User: Which surface of the bacterial head-tail adaptor protein does this nanobody cover?

Target: MAEPFIDPALFAEFNNVQIQIVRDGQGTDNGRGVKKPGAPVVVLELQGAQEWELSESDTQGLTGEEIRLMKKVRMNAYYPELTEKMTAIVDGVEHNIVLAGHDGSKSCSLLTLRRVKG

Starting nanobody: QVQLVESGGGLVQPGGSLRLSCAASGFTSRFGNFGWFRQDPGKEREFVAALSGLYGSTAYADSVKGRFTISRDNAKNTLYLQMNNPKPEDTAVYYCARSETVYLGKNPGDYEYWGQGTQVTVSS

Backbone model:
């Protein structure tokens, strides 16, 4: 009998996380100034993104409490459209994107995140 | 500071309708879920309805399906519970709740923030 494509225990061993990337939708301009954002748009969803180790440069100058709110996530590919203005939801928890970076060869995106509390 | 304030409760006739409102403010998270719960004196809070802040999907307790509708006005940061065809057993204090997570929860422990409640009384 064929096994499932991905074993849940294997996910736990690789620190896999579920992640969604969300932006504001296109709003309507009333011709008078401030544009209101539309409904949120999920631009990317991955089941197998990986929690990645924070570097010393990621945490430079931060307190231990601030570091507890930080997370780094390695994506399965390079997504140049991702920006720091977007929101990451990791395992159901909202994070600000502090840096939408990549590895040196641009083979994958590396997102530095800070949990939103409140 | 995080605040949820319910309004719109009161006396309603069976078969009538009533709309509850929940004014929400002070949240930094954008995509958390909202819920409505209700409670009789001396009992646990009971799930009524939930709305996903991210996906817009809804869930309802079986006892209210087809009669109650949860909805939200994003521009006003206001959550609603439209109560159609209420029954005497719907009499309770109704609570608005908010969760920081995007996964819909039906248990009171899934929600971190609560309003003070509004009384709904369905005459017999």
């Amino acid at each position: 009998m064929a096994e499932p494509f991905i074993d849940p225990a294997l996910f736990a061993e690789f620190n896999n996380v579920q992640i969604q990337i969300v932006r504001d939708g296109q709003g309507t301009d009333n011709g008078r100034g401030v544009k209101k954002p539309g409904a949120p748009v999920v631009v990317l969803e991955l089941q197998g993104a990986q929690e990645w180790e924070l570097s010393e440069s990621d945490t430079q100058g931060l307190t231990g409490e601030e570091i507890r709110l930080m997370k780094k996530v390695r994506m399965n590919a390079y997504y140049p459209e991702l920006t720091e203005k977007m929101t990451a939801i990791v395992d159901g928890v909202e994070h600000n994107i502090v840096l939408a970076g990549h590895d040196g060869s641009k083979s994958c995106s590396l997102l530095t995140l800070r949990r939103v509390k409140g | 500071q995080v605040q949820l304030v319910e309004s719109g409760g009161g006396l309603v006739q069976p078969g009538g309708s009533l709309r509850l409102s929940c004014a929400a403010s002070g949240f930094t998270s954008r995509f958390g879920n909202f819920g409505w719960f209700r409670q009789d004196p001396g009992k646990e809070r009971e799930f009524v309805a939930a709305l996903s802040g991210l996906y817009g999907s809804t869930a309802y307790a079986d006892s209210v399906k087809g009669r109650f509708t949860i909805s939200r006005d994003n521009a006003k940061n206001t959550l609603y519970l439209q109560m159609n065809n209420p029954k005497p057993e719907d009499t309770a204090v109704y609570y608005c709740a908010r969760s920081e997570t995007v996964y819909l929860g039906k248990n009171p422990g899934d929600y971190e923030y609560w309003g003070q409640g509004t009384q709904v009384t369905v005459s017999s």

Reply: It covers strands bearing the target's Val22, Asp24, Ile89 and Glu94, the loop at Asp91 and Gly92, and the chain's end, from Arg115 to Gly118. Numbering runs sequentially along each chain, without an antibody scheme. All structures and binding effects here are computed, not measured.

User: The first round is R30H+L54Y+V102Y. What does it replace?

Reply: The binder's Arg30 forms a salt bridge with target Asp24, Leu54 rests on target Val22, and Val102 lies against target Ile89 and Gly92. Predicted affinity falls sharply, and no reliable pose emerges. Histidine probably cannot maintain the salt bridge, and the tyrosines may crowd the surface, but these effects cannot be separated.

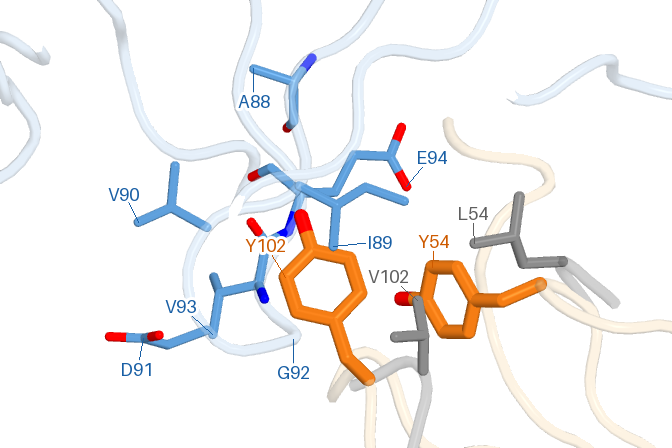
V102Y and L54Y overlaid on the baseline pose near target Ile89 and Gly92, with old side chains gray, new ones orange and target residues blue. These views use one predicted model apiece and draw its polar contacts as dashes; the text goes by what most predictions agree on, which may be fewer bonds.

User: What about S29R+L54F+T101D+Y113N?

Reply: Besides Leu54, this replaces the binder's Ser29, which hydrogen-bonds to target Gly118, and Thr101 and Tyr113, which graze target Gly92 and Gly118 respectively. The calculation strongly disfavors it and leaves its placement uncertain. Extra bulk at 29 or 54 could be responsible.

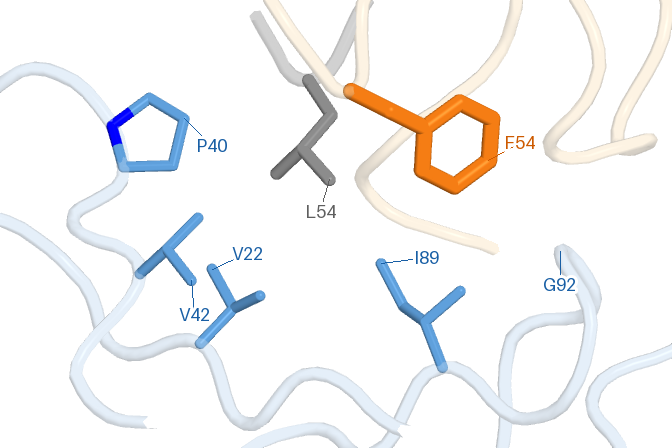
L54F overlaid on the baseline pose near target Val22, Pro40 and Val42.

User: And F27L+F31N+T101S?

Reply: The binder's Phe27 only brushes target Gly118, and Thr101 is similarly peripheral, but Phe31 spreads across target Val22, Pro40, Thr87 and Glu94. Predicted binding is much weaker, with no dependable pose. A small, polar asparagine would plausibly leave that largely nonpolar patch uncovered.

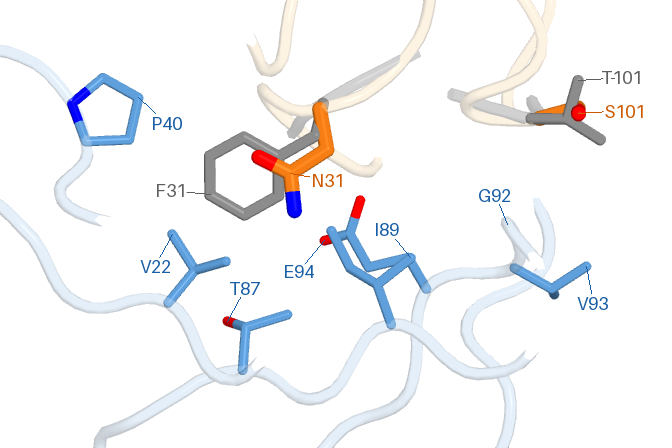
F31N and T101S overlaid on the baseline pose near target Val22, Pro40 and Gly92.

User: What does S29Y do alone?

Reply: The binder's Ser29 holds the backbone of target Gly118 through both its main chain and its hydroxyl. Tyrosine is expected to reduce affinity greatly. Its contacts are unresolved, but the ring is probably too large to keep that close approach.

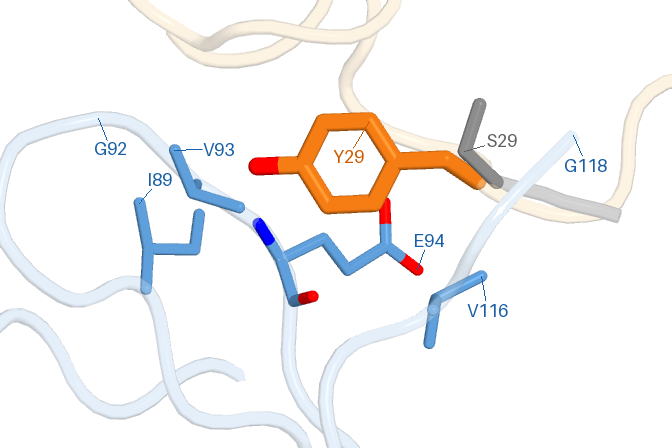
S29Y overlaid on the baseline pose near target Glu94, Val116 and Gly118.

User: How does F31P fare?

Reply: Along with its ring packing, the binder's Phe31 makes a backbone hydrogen bond to target Glu94. The variant is a poorer predicted binder, without a trustworthy pose. Proline lacks both the aromatic ring and a backbone NH, so it may sacrifice both interactions.

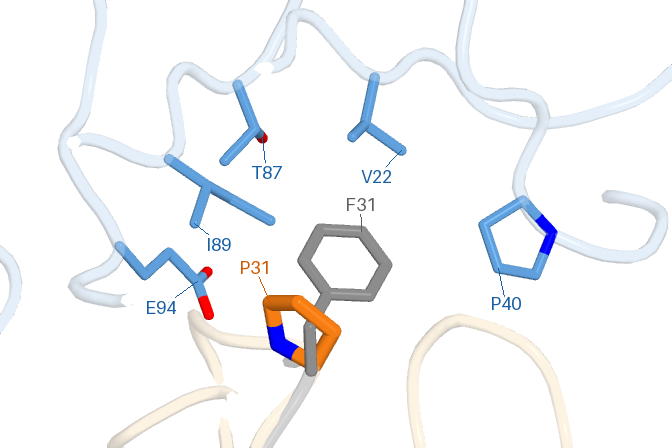
F31P overlaid on the baseline pose near target Val22, Thr87 and Glu94.

User: Next is Y55S+V102I+Y103L+Y113F.

Reply: The binder's Tyr55 and Tyr113 make glancing contacts, Val102 lies on target Ile89 and Gly92, and Tyr103 hydrogen-bonds to target Gln18 and Gly92. Predicted affinity falls steeply, and the pose is uncertain. Removing the tyrosine hydroxyls may cost polar contacts, though no single substitution can be blamed.

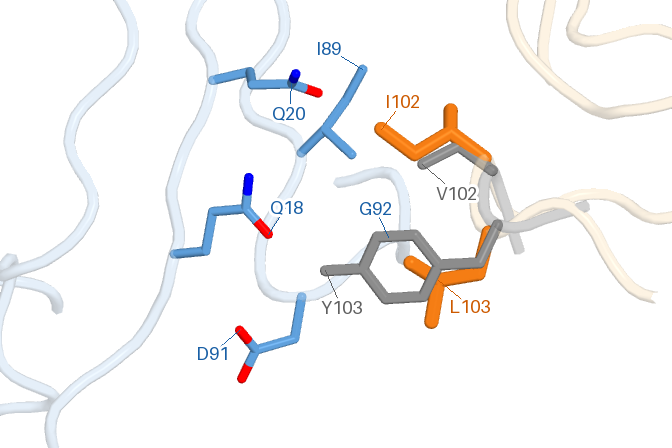
V102I and Y103L near target Gln18, Ile89 and Gly92.

User: What happens with V102T?

Reply: The binder's Val102 pairs its backbone with target Gly92 and sets its side chain against target Ile89. Threonine is heavily disfavored by the calculation, which finds no convincing pose. It has nearly valine's shape, so the likely problem is a hydroxyl in a spot suited to hydrocarbon.

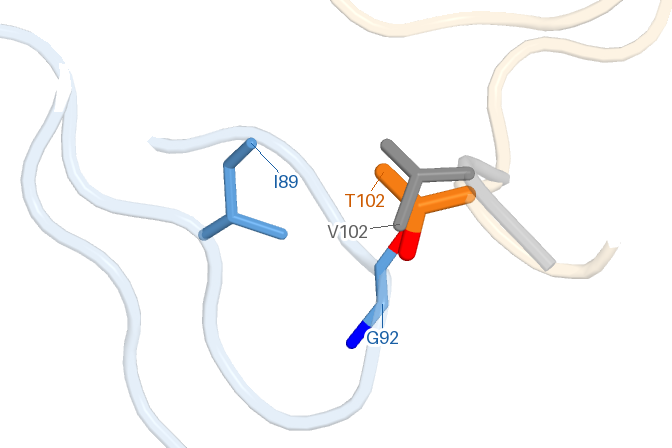
V102T overlaid on the baseline pose near target Ile89 and Gly92.

User: And F27H?

Reply: The binder's Phe27 has just a light contact with target Gly118. Predicted binding is far weaker, with no settled placement. That contact hardly explains it; perhaps a hydrophobic residue here supports the shape of CDR1.

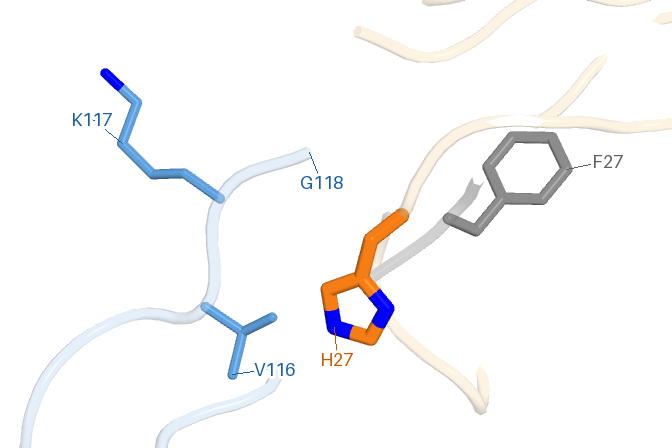
F27H near target Val116, Lys117 and Gly118.

User: What about F27I+F31Y+T101N+Y103N?

Reply: The binder's Phe27 and Thr101 skim the target, Phe31 covers the patch around target Val22, and Tyr103 bonds to target Gln18 and Gly92. Predicted affinity rises, and this becomes the baseline.

Tyr31 keeps the packing and adds a hydrogen bond to target Asp24, while Asn101 settles against target Gly92. Ile27 remains marginal, and Asn103 gives up the tyrosine's hydrogen bonds. Elsewhere, binder Tyr55 bonds to target Gln20, and binder Glu100 meets target Lys117. The gains presumably outweigh the losses, though the credit cannot be divided.

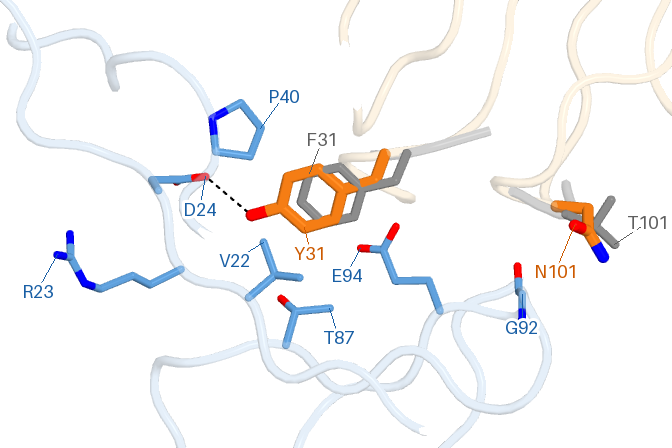
F31Y and T101N near target Val22, Asp24, Gly92 and Glu94.

User: From there, what does I27F+Y31F+Y55F+V102I do?

Reply: The binder's Tyr31 and Tyr55 bond to target Asp24 and Gln20 respectively, Ile27 grazes target Gly118, and Val102 sits on target Ile89 and Gly92. The variant is a poorer predicted binder, so the baseline stands. Phe27 and Ile102 make much the same contacts as their predecessors. Both tyrosine hydroxyl bonds vanish, and binder Leu54 leaves target Ile89, which may explain the decline despite a new bond from binder Asn101 to target Asp91.

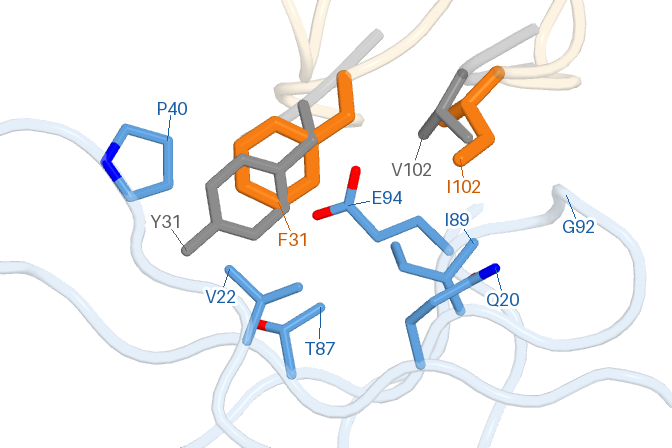
Y31F and V102I near target Val22, Ile89 and Gly92.

User: And S29K+R30K+Y55W+Y113T?

Reply: The binder's Ser29 and Tyr113 contact target Gly118, Arg30 pairs with target Asp24, and Tyr55 bonds to target Gln20. This set is expected to reduce affinity substantially, and its pose is unreliable. Lysine keeps the charge at 30 but lacks arginine's hydrogen-bonding geometry, and it may be too long for 29.

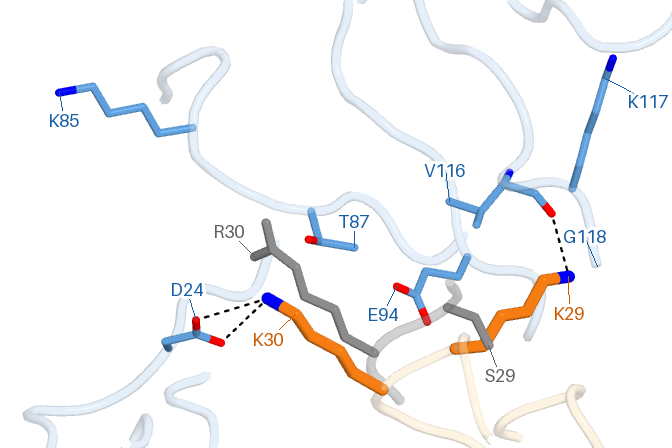
S29K and R30K near target Asp24, Glu94 and Gly118.

User: How does S29W+R30K+Y55G+Y113F compare?

Reply: It alters the same binder residues, facing target Gly118, Asp24 and Gln20. Predicted affinity drops a long way, with no credible pose. Every larger residue tried at 29 accompanies a loss, which suggests limited room, although only tyrosine is tested alone.

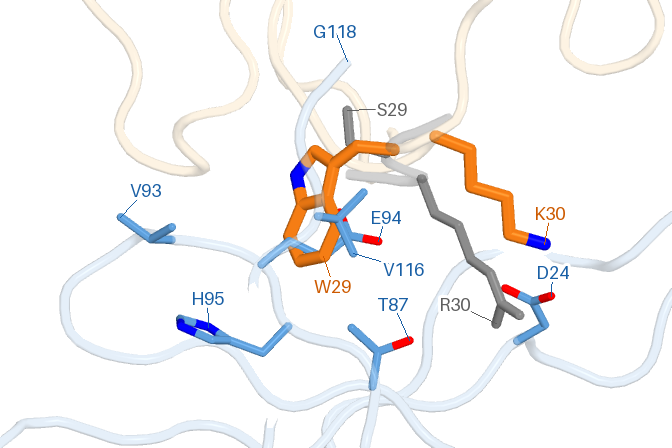
S29W and R30K overlaid on the baseline pose near target Asp24, Glu94 and Gly118.

User: What does N33A change?

Reply: The binder's Asn33 has no lasting contact with the target. Alanine is favored by the calculation and is carried into the baseline. It makes no steady contact either, but binder Glu100 gains a salt bridge to target Lys117, and binder Asn101 and Tyr113 bond to the backbones of target Asp91 and Gly118 respectively. Meanwhile, binder Leu54 loses target Ile89 and Tyr55 loses target Gln20. The benefit is presumably indirect, through how the loops sit.

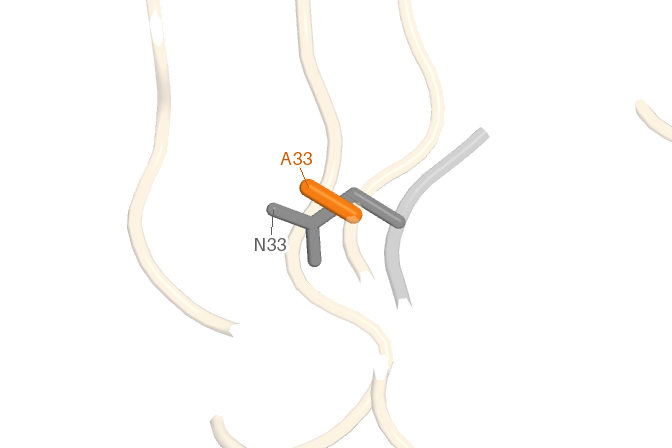
N33A, with no target residue close enough to be drawn.

User: And T28L?

Reply: The binder's Thr28 hydrogen-bonds to the backbone of target Lys117 and Gly118. Predicted binding is much weaker, and the placement is unresolved. Leucine has no hydroxyl and is bulkier, so it probably disturbs the hold on the target's tail.

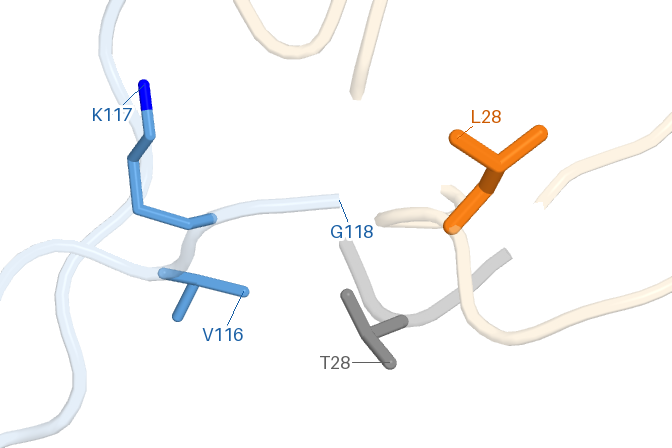
T28L overlaid on the baseline pose near target Val116, Lys117 and Gly118.

User: What about I27F by itself?

Reply: The binder's Ile27 just reaches target Gly118. Predicted affinity is essentially unchanged, and the baseline keeps isoleucine. The ring lies more fully against that glycine, but binder Glu100 loses its packing on target Lys117 and binder Tyr113 its bond to Gly118, so the effects may cancel.

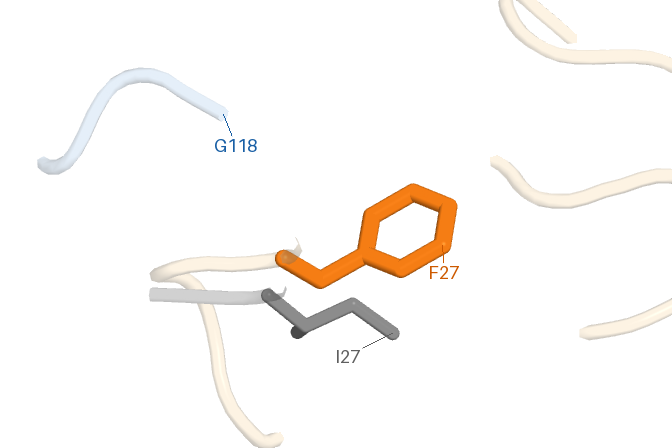
I27F beside target Gly118.

User: And I27F+S52N+V102I?

Reply: The binder's Ile27 skims target Gly118, Ser52 has no steady target contact, and Val102 touches target Ile89 and Gly92. The combination is expected to enhance affinity and becomes the baseline.

Phe27 rests on target Gly118, Asn52 stays out of contact, and Ile102 keeps target Gly92 while releasing Ile89. Binder Tyr31 now reaches target Ile89, Leu54 meets target Val42, and Tyr55 bonds to target Glu45, though binder Glu100 and Tyr113 lose some packing. Since I27F alone is neutral, the gain may come from the other substitutions or their interplay.

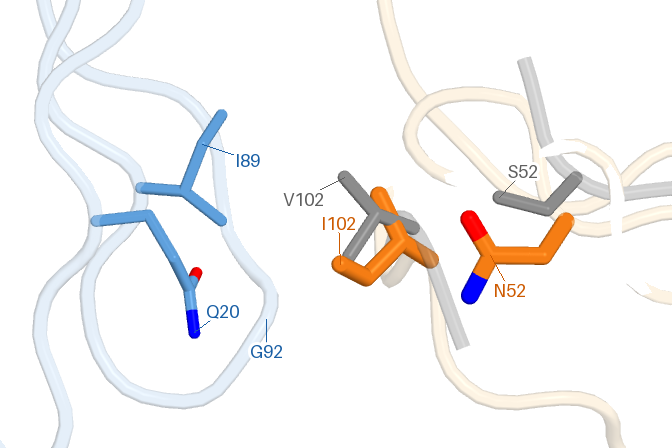
V102I and S52N near target Gln20, Ile89 and Gly92.

User: Which design is best overall?

Reply: That one, which differs from the start by F31Y+N33A+S52N+T101N+V102I+Y103N. It is a far better predicted binder, with a confidently modelled interface.

Final nanobody: QVQLVESGGGLVQPGGSLRLSCAASGFTSRYGAFGWFRQDPGKEREFVAALNGLYGSTAYADSVKGRFTISRDNAKNTLYLQMNNPKPEDTAVYYCARSENINLGKNPGDYEYWGQGTQVTVSS

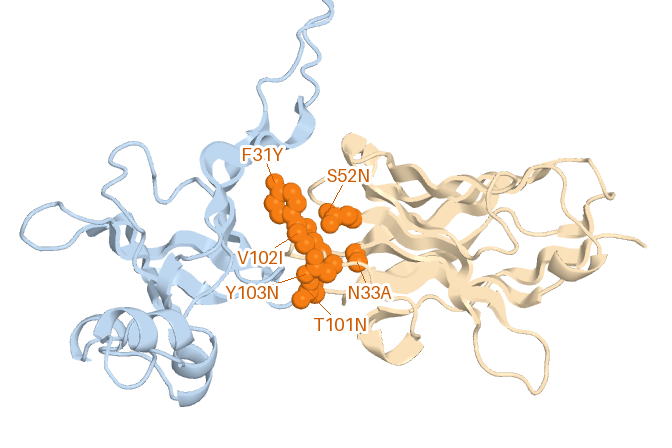
The final complex, with the target pale blue, the binder pale orange and side chains that differ from the start as orange spheres.

User: What does this target want from a binder?

Reply: The predictions favor small hydroxyl-bearing residues at binder positions 28 and 29 to hold the target's tail. They favor keeping the charge pairs, binder Arg30 with target Asp24 and binder Glu100 with target Arg115 and Lys117, although neither is tested alone.

The patch around target Val22, Pro40 and Ile89 suits an aromatic residue at binder position 31 and leucine at 54, with Tyr55 bonding nearby. The loop at target Gly92 suits asparagine at binder position 101 and valine or isoleucine at 102. Away from direct contact, alanine is favored at 33, and 27 accepts phenylalanine or isoleucine.

The calculations argue against bulk at 29, leucine at 28, histidine at 27, proline at 31 and threonine at 102. Aromatics at 54 and replacements for Arg30 also look unpromising, but that evidence comes only from combined substitutions.